Changing a minibinder against a WG repeat protein

The target is a WG containing repeat-containing protein from Hydrogenothermaceae.

Target sequence: MFNKFSYYFKEGLPKGESDYFIATEEELDRNNPLKDLKKVKWAIYDKNGKRVSDFYDWISPLGIVKGQSEYFRATKNGKEAIFTLEKQVTDWFDKIRDRGALTGESDYFWGKLNGFYALYDIKTGEKITENYKSSVIAGAVVGRSNYIVGSYGEEIFFIVDIGTGQKVSKDFDEHKLIEILKHGDLEKALKEINKGGVNPP

Starting binder sequence: MKKDRKLKVKLEAEGKTYDVSYKQKGDVVKADVLIKSKKGTEKFTAFIKEGEVEVKNSDNKEYIQIARILNAFFFDLVNQ

Structure prediction before any mutation:
Amino acid sequence: MFNKFSYYFKEGLPKGESDYFIATEEELDRNNPLKDLKKVKWAIYDKNGKRVSDFYDWISPLGIVKGQSEYFRATKNGKEAIFTLEKQVTDWFDKIRDRGALTGESDYFWGKLNGFYALYDIKTGEKITENYKSSVIAGAVVGRSNYIVGSYGEEIFFIVDIGTGQKVSKDFDEHKLIEILKHGDLEKALKEINKGGVNPP
Amino acid sequence: MKKDRKLKVKLEAEGKTYDVSYKQKGDVVKADVLIKSKKGTEKFTAFIKEGEVEVKNSDNKEYIQIARILNAFFFDLVNQ
Repeated sequence: MFNKFSYYFKEGLPKGESDYFIATEEELDRNNPLKDLKKVKWAIYDKNGKRVSDFYDWISPLGIVKGQSEYFRATKNGKEAIFTLEKQVTDWFDKIRDRGALTGESDYFWGKLNGFYALYDIKTGEKITENYKSSVIAGAVVGRSNYIVGSYGEEIFFIVDIGTGQKVSKDFDEHKLIEILKHGDLEKALKEINKGGVNPP
Repeated sequence: MKKDRKLKVKLEAEGKTYDVSYKQKGDVVKADVLIKSKKGTEKFTAFIKEGEVEVKNSDNKEYIQIARILNAFFFDLVNQ
């Protein structure tokens, strides 16, 4: 079955991770894949080799293909969106981070539009947060609290409670962020950052 | 367990030459890409972790797609 495709991703059905796999029907030169860079289209196929998605410029191997969620992320004309096999679920974004709804870790995803990231709810389509210059993979997006890390740039970061929309920590720098991400516990980090008082936003 | 790997590839397509240097350390790949054409030389660095591509200091869509394709064909980085 797989040998009828010019190329297929190793993820999914080839590894027993799901009943789906990503493949191209285009003829490819395996030794020079850039020769066909703009020509190659990808789709999702089921275990019978039936195509179950439209063709896209790229498809992430995460999500439904790896058995993580019902979703897949596809790229078309330089934009990205999340889909189920039945429909497009999100609008088109300039970029969508992998971790979150796609990987089955939460109902959230980070989407980039016009140079800014915001957190979105995949079930409602609602923009949950204001715009940030960063898309830190911690907290709510990975299902590990109601907190996220926000930034307006200049390597200045803070913690936001997405339930209230409020900044709940003092500002901290990139060095502190790297330390926090080693354990990924924004609740603990909030307590450490706010020692000596908290100024409400 | 992850293995460290290095790879150099030279590719030619549509009047451009691509000199690609990969270094894999654990689950992160650093790809340095030099593109030569009649119009000049351009370069970018991409970092790839678990299939997610970041081009250093750029959101250039063509560079991102180049890095994705090269990763899929030459590096097996999504699975650890």

All structures here are computed, and the effect of each change is inferred from those predictions rather than measured.

The binder's helix residue F73 rests against target Y7, L28, R30 and P33. Which way does F73S shift predicted affinity?

Result: Neither way; affinity is likely about unchanged. Serine still touches Y7 and P33, so the ring's extra reach seems dispensable in this pose. The starting binder remains the working design.

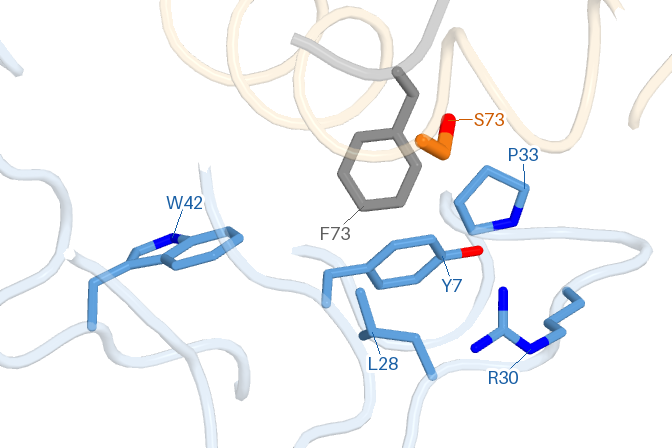
F73S beside target Y7, L28, R30 and P33, with the old side chain gray, the new one orange and target residues blue. These views use one predicted model apiece and draw its polar contacts as dashes; the text follows the consensus of the predictions, so the two can differ.

Binder E52 forms a salt bridge with target R97, I66 touches target L34 and L37, and R68 meets target W58 and E80. Is E52K/I66E/R68S likely to harm binding?

Result: Yes, likely severely. The variant cannot be placed reliably. Disrupting salt bridges while putting charge against leucines could explain this, though no change is isolated.

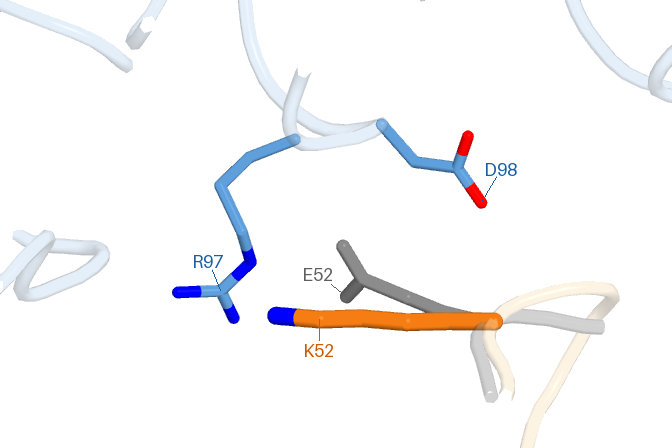
E52K, laid onto the earlier pose, near target R97 and D98.

On a binder strand, E12 hydrogen-bonds through its backbone to target N32. Is E12Q predicted to bind more tightly than the working design?

Result: No, predicted binding is essentially unchanged. The bond persists, as expected when it needs no particular side chain.

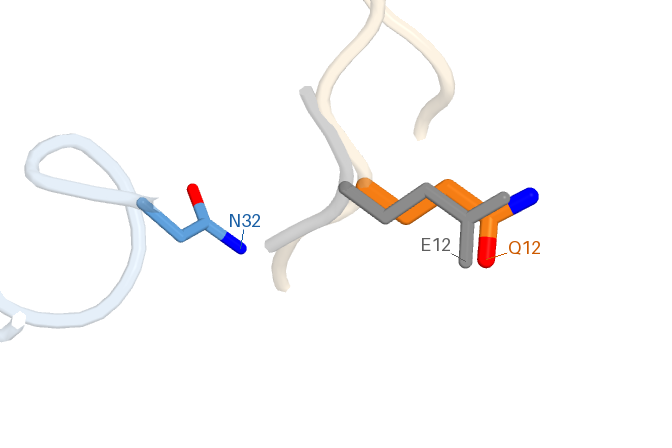
E12Q beside target N32.

The binder's helix residue I69 lies against target P33, L34, L37 and W58. Does I69T tighten or loosen modelled binding?

Result: Seemingly neither. Threonine keeps all but W58, which binder A72 now touches. Its branched shape may stand in adequately for isoleucine.

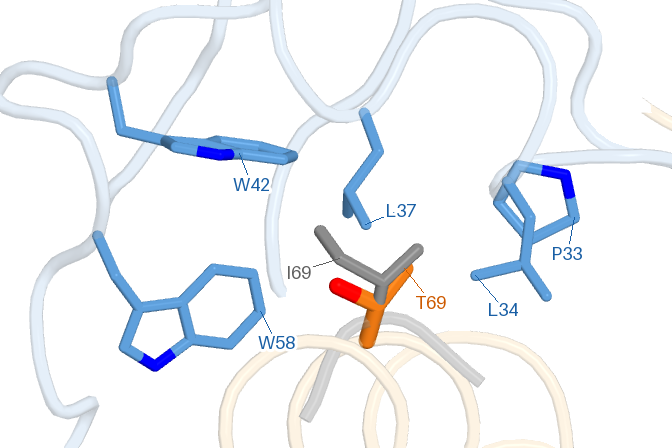
I69T among target P33, L34, L37 and W58.

Binder E54 and D76 pair with target K95 and K10 respectively, while N79 hydrogen-bonds to target E11. Is E54K/D76E/N79D expected to bind worse than the working design?

Result: Yes, it is predicted to be worse. No dependable pose emerges. Repulsion is plausible, since binder K54 would face a lysine and D79 a glutamate.

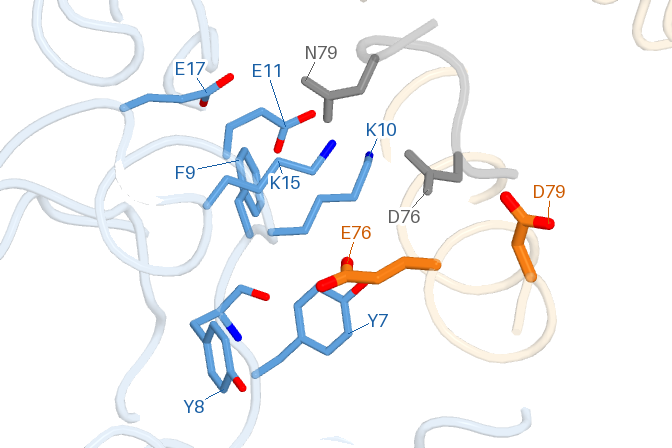
N79D and D76E, laid onto the earlier pose, near target K10 and E11.

Binder F73 sits by target Y7 and P33, and D76 pairs with target K10 but lies near the like-charged E11. Would F73W/D76Q hurt the binder's predicted grip?

Result: No, it should improve greatly, and this becomes the working design. The pose shifts. W73 touches target Y7 and P33, while Q76 leans on Y7 and hydrogen-bonds to the backbone of S6. Binder E50 and G51 gain target K66 and E11, and bonds to target D57, D94 and K112 disappear. A neutral amide may suit this loop better than an acid, though the changes share the credit.

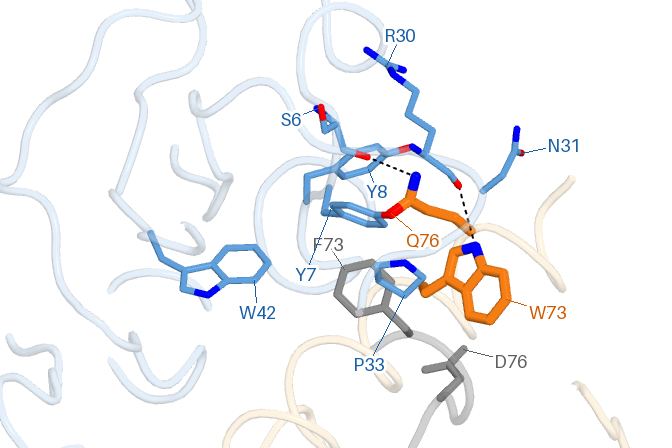
F73W and D76Q near target S6, Y7, R30 and P33.

The binder's helix residue A72 only grazes target Y8 and W42. In which direction does A72L move predicted affinity?

Result: Downward; affinity likely drops. Leucine reaches target Y7, F9, W42 and W58, but contacts with P33, L34 and K66 are lost elsewhere. Its bulk may push the binder out of place.

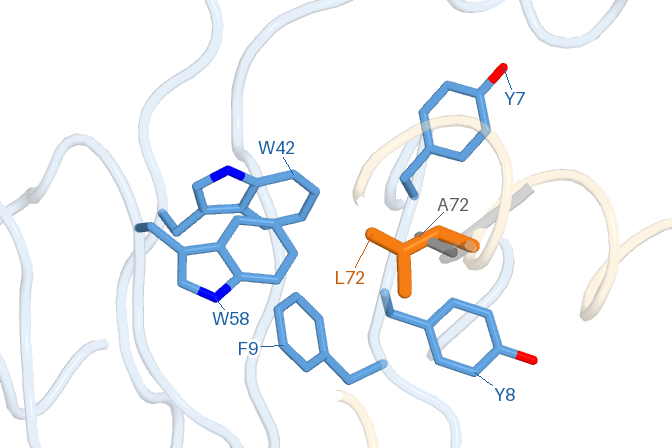
A72L among target Y7, F9, W42 and W58.

Binder I48, on a strand, has no consistent contact with the target. Is I48A likely to be harmful to binding?

Result: No, likely beneficial, and it joins the working design. Alanine makes no lasting contact either, so the interface does not explain the gain.

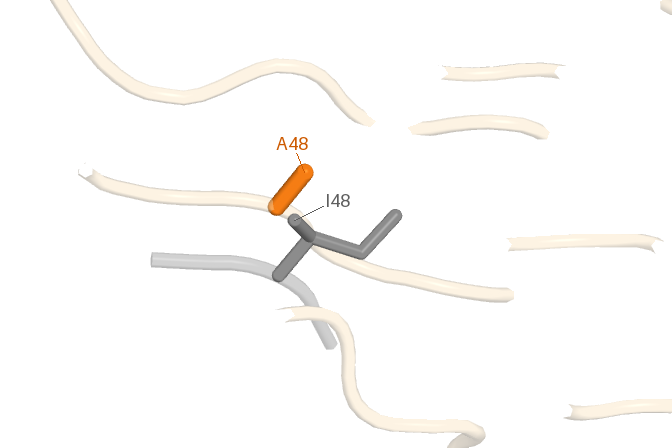
I48A, with no target residue close enough to draw.

Binder D19 makes no regular contact, I69 now nestles against target Y7, P33, V40 and W42, and Q76 bonds to the target backbone at S6 and Y8. Is D19F/I69A/Q76D predicted to bind more tightly?

Result: No; predicted binding is much weaker. F19 finds no partner, A69 merely brushes the target, and D76 trades the backbone bonds for a salt bridge with target R30. Lost packing and lost hydrogen bonds may both matter.

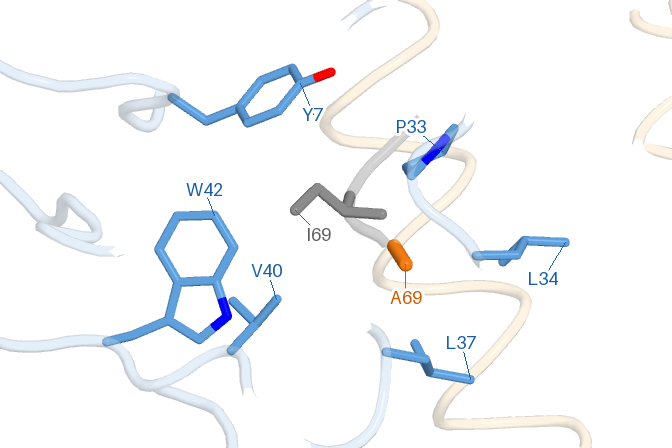
I69A among target Y7, P33, V40 and W42.

The binder's helix residue F75 covers target Y8, F9 and K10, next to Q76 and its backbone bonds. With F75L/Q76D, is modelled binding tightened or loosened?

Result: Greatly loosened, by the look of it. L75 loses hold of the target, and D76 again turns to R30. Starting contacts with target D94 and K112 return, suggesting a slide toward the earlier pose.

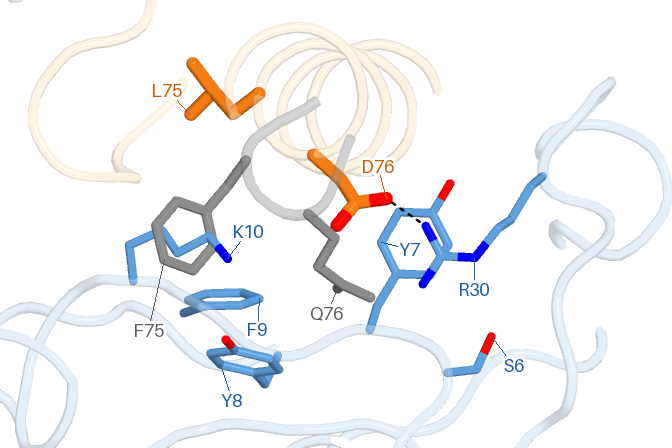
Q76D and F75L near target S6, Y8, F9, K10 and R30.

Binder Q65 touches target L37 and bonds to its backbone, A72 skims target Y8 and W42, and W73 bonds to the backbone of target R30. Is Q65R/A72V/W73F expected to bind worse?

Result: No, it is predicted to be better, and becomes the working design. R65 still touches L37, V72 meets target Y7, F9 and W42, and F73 contacts Y7, N31 and P33. Valine may fill space that leucine crowds, although its contribution is not isolated. Tryptophan at 73 appears dispensable.

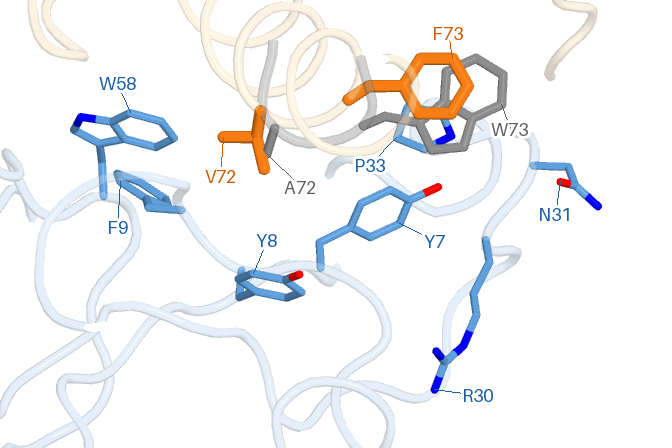
W73F and A72V near target Y7, F9, N31 and P33.

Binder R68 lies along target W58, and Q76 holds the backbone of target S6 and Y8. Would R68M/Q76W hurt the predicted grip?

Result: Yes, it would likely weaken binding. M68 adds target F9 and W42, and W76 spreads over Y7, L28, R30 and P33. The added packing apparently cannot repay losses that include the backbone bonds.

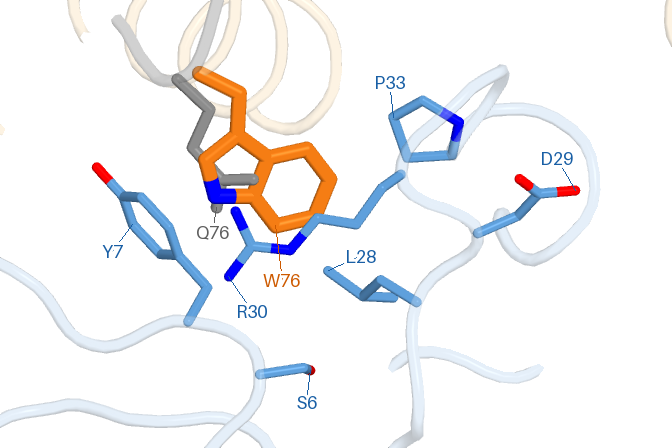
Q76W near target S6, Y7, L28, R30 and P33, with the old binder laid onto the new pose.

The binder's loop residue D59 has no stable partner, while F73 meets target Y7, N31 and P33. Which way does D59A/F73V shift predicted affinity?

Result: Sharply downward. A59 remains unengaged, V73 loses N31, and binder I69 loses target W42. Serine was tolerated at 73 earlier, so the ring may matter only in the shifted pose, or D59A may act indirectly.

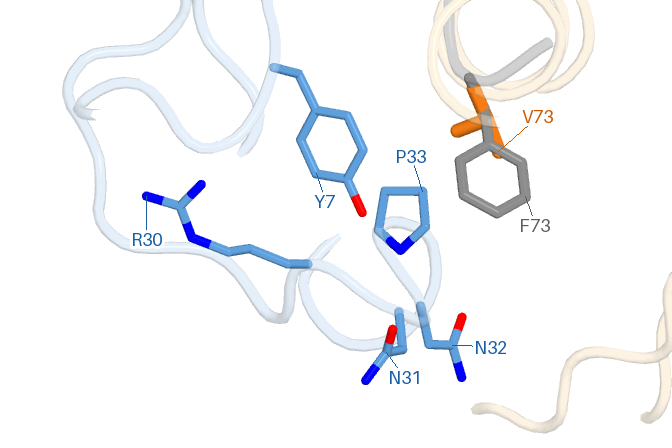
F73V beside target Y7, N31 and P33.

Binder G51 makes a backbone bond to target E11, E52 engages target S60, L62 and R73, and R68 rests on target W58. Is G51A/E52P/R68H likely to harm binding?

Result: Yes, likely badly. H68 keeps W58, but A51 exchanges its bond for contact with target P61, and P52 scarcely reaches D98. Proline cannot supply glutamate's salt bridge, and both neighboring changes may restrict the backbone.

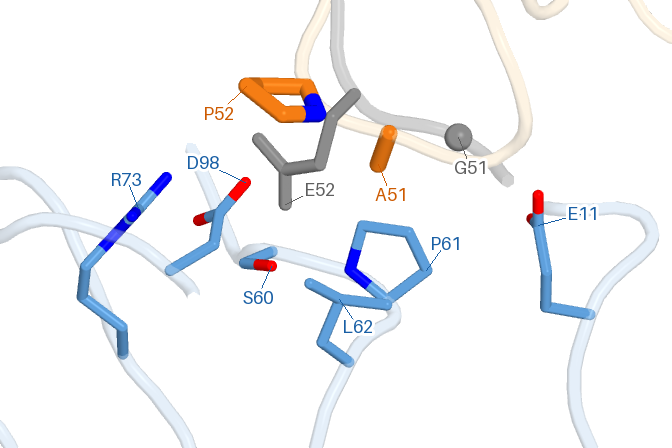
E52P and G51A near target E11, S60, P61, L62 and R73.

Binder I69 fits against target P33, L37, V40 and W42, while Q76 bonds to target S6 and Y8. Is I69A/Q76D predicted to bind more tightly?

Result: No; it is expected to bind far more weakly. Again A69 hardly touches the target and D76 pairs with R30. The pair is thus costly without D19F, though the share of each remains unknown.

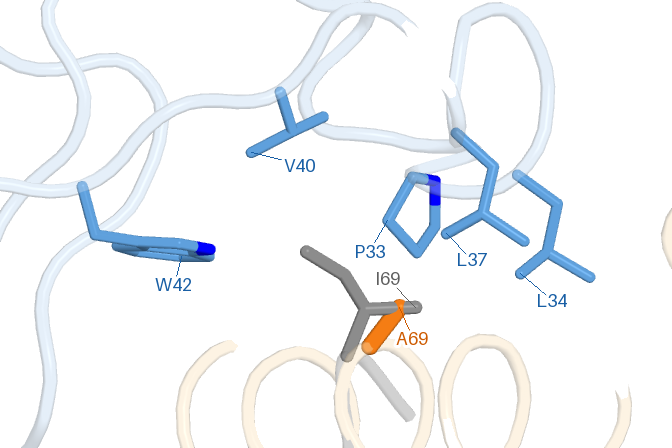
I69A among target P33, L37, V40 and W42.

Binder R65 touches target L37, R68 touches target W58, and Q76 grips the target loop at S6 and Y8. Does R65Y/R68T/Q76F tighten or loosen modelled binding?

Result: It loosens it greatly, it seems. Y65 adds a bond to the backbone of target V40, and T68 retains W58. F76 touches target Y7 and R30 but cannot replace the amide's hydrogen bonds, a plausible contributor.

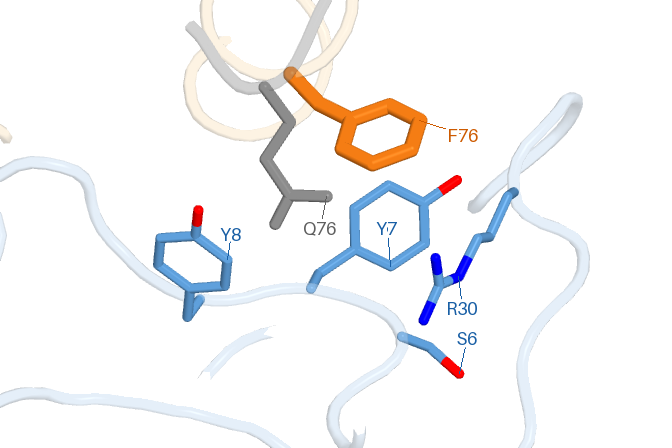
Q76F near target S6, Y7, Y8 and R30.

The best design overall carries I48A/Q65R/A72V/D76Q, with F73 restored, and is predicted to bind far better than the start.

Final binder sequence: MKKDRKLKVKLEAEGKTYDVSYKQKGDVVKADVLIKSKKGTEKFTAFAKEGEVEVKNSDNKEYIRIARILNVFFFQLVNQ

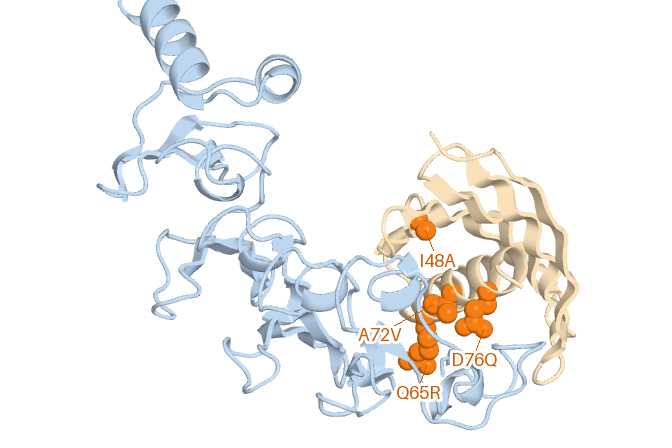
The final complex, target pale blue and binder pale orange, with side chains that differ from the start as orange spheres.

What does this target want? The predictions favor a binder helix laid across the target's Y7, F9, P33, L37 and W42, with branched nonpolar I69 and V72 and aromatic F73 and F75. They favor glutamine at binder 76, bonding to the target backbone at S6 and Y8; every variant replacing it fares worse, though always with other changes present. Binder R65 and R68 lie against target L37 and W58, while L11, A13, Y18 and L70 cover target L34. Binder G51 and E52 supply polar links to target E11, S60 and R73.

The predictions argue against leucine at binder 72 and, less directly, alanine at 69, aspartate or rings at 76, and disturbing 51 and 52. They appear to reward a close fit with intact hydrogen bonds over added bulk.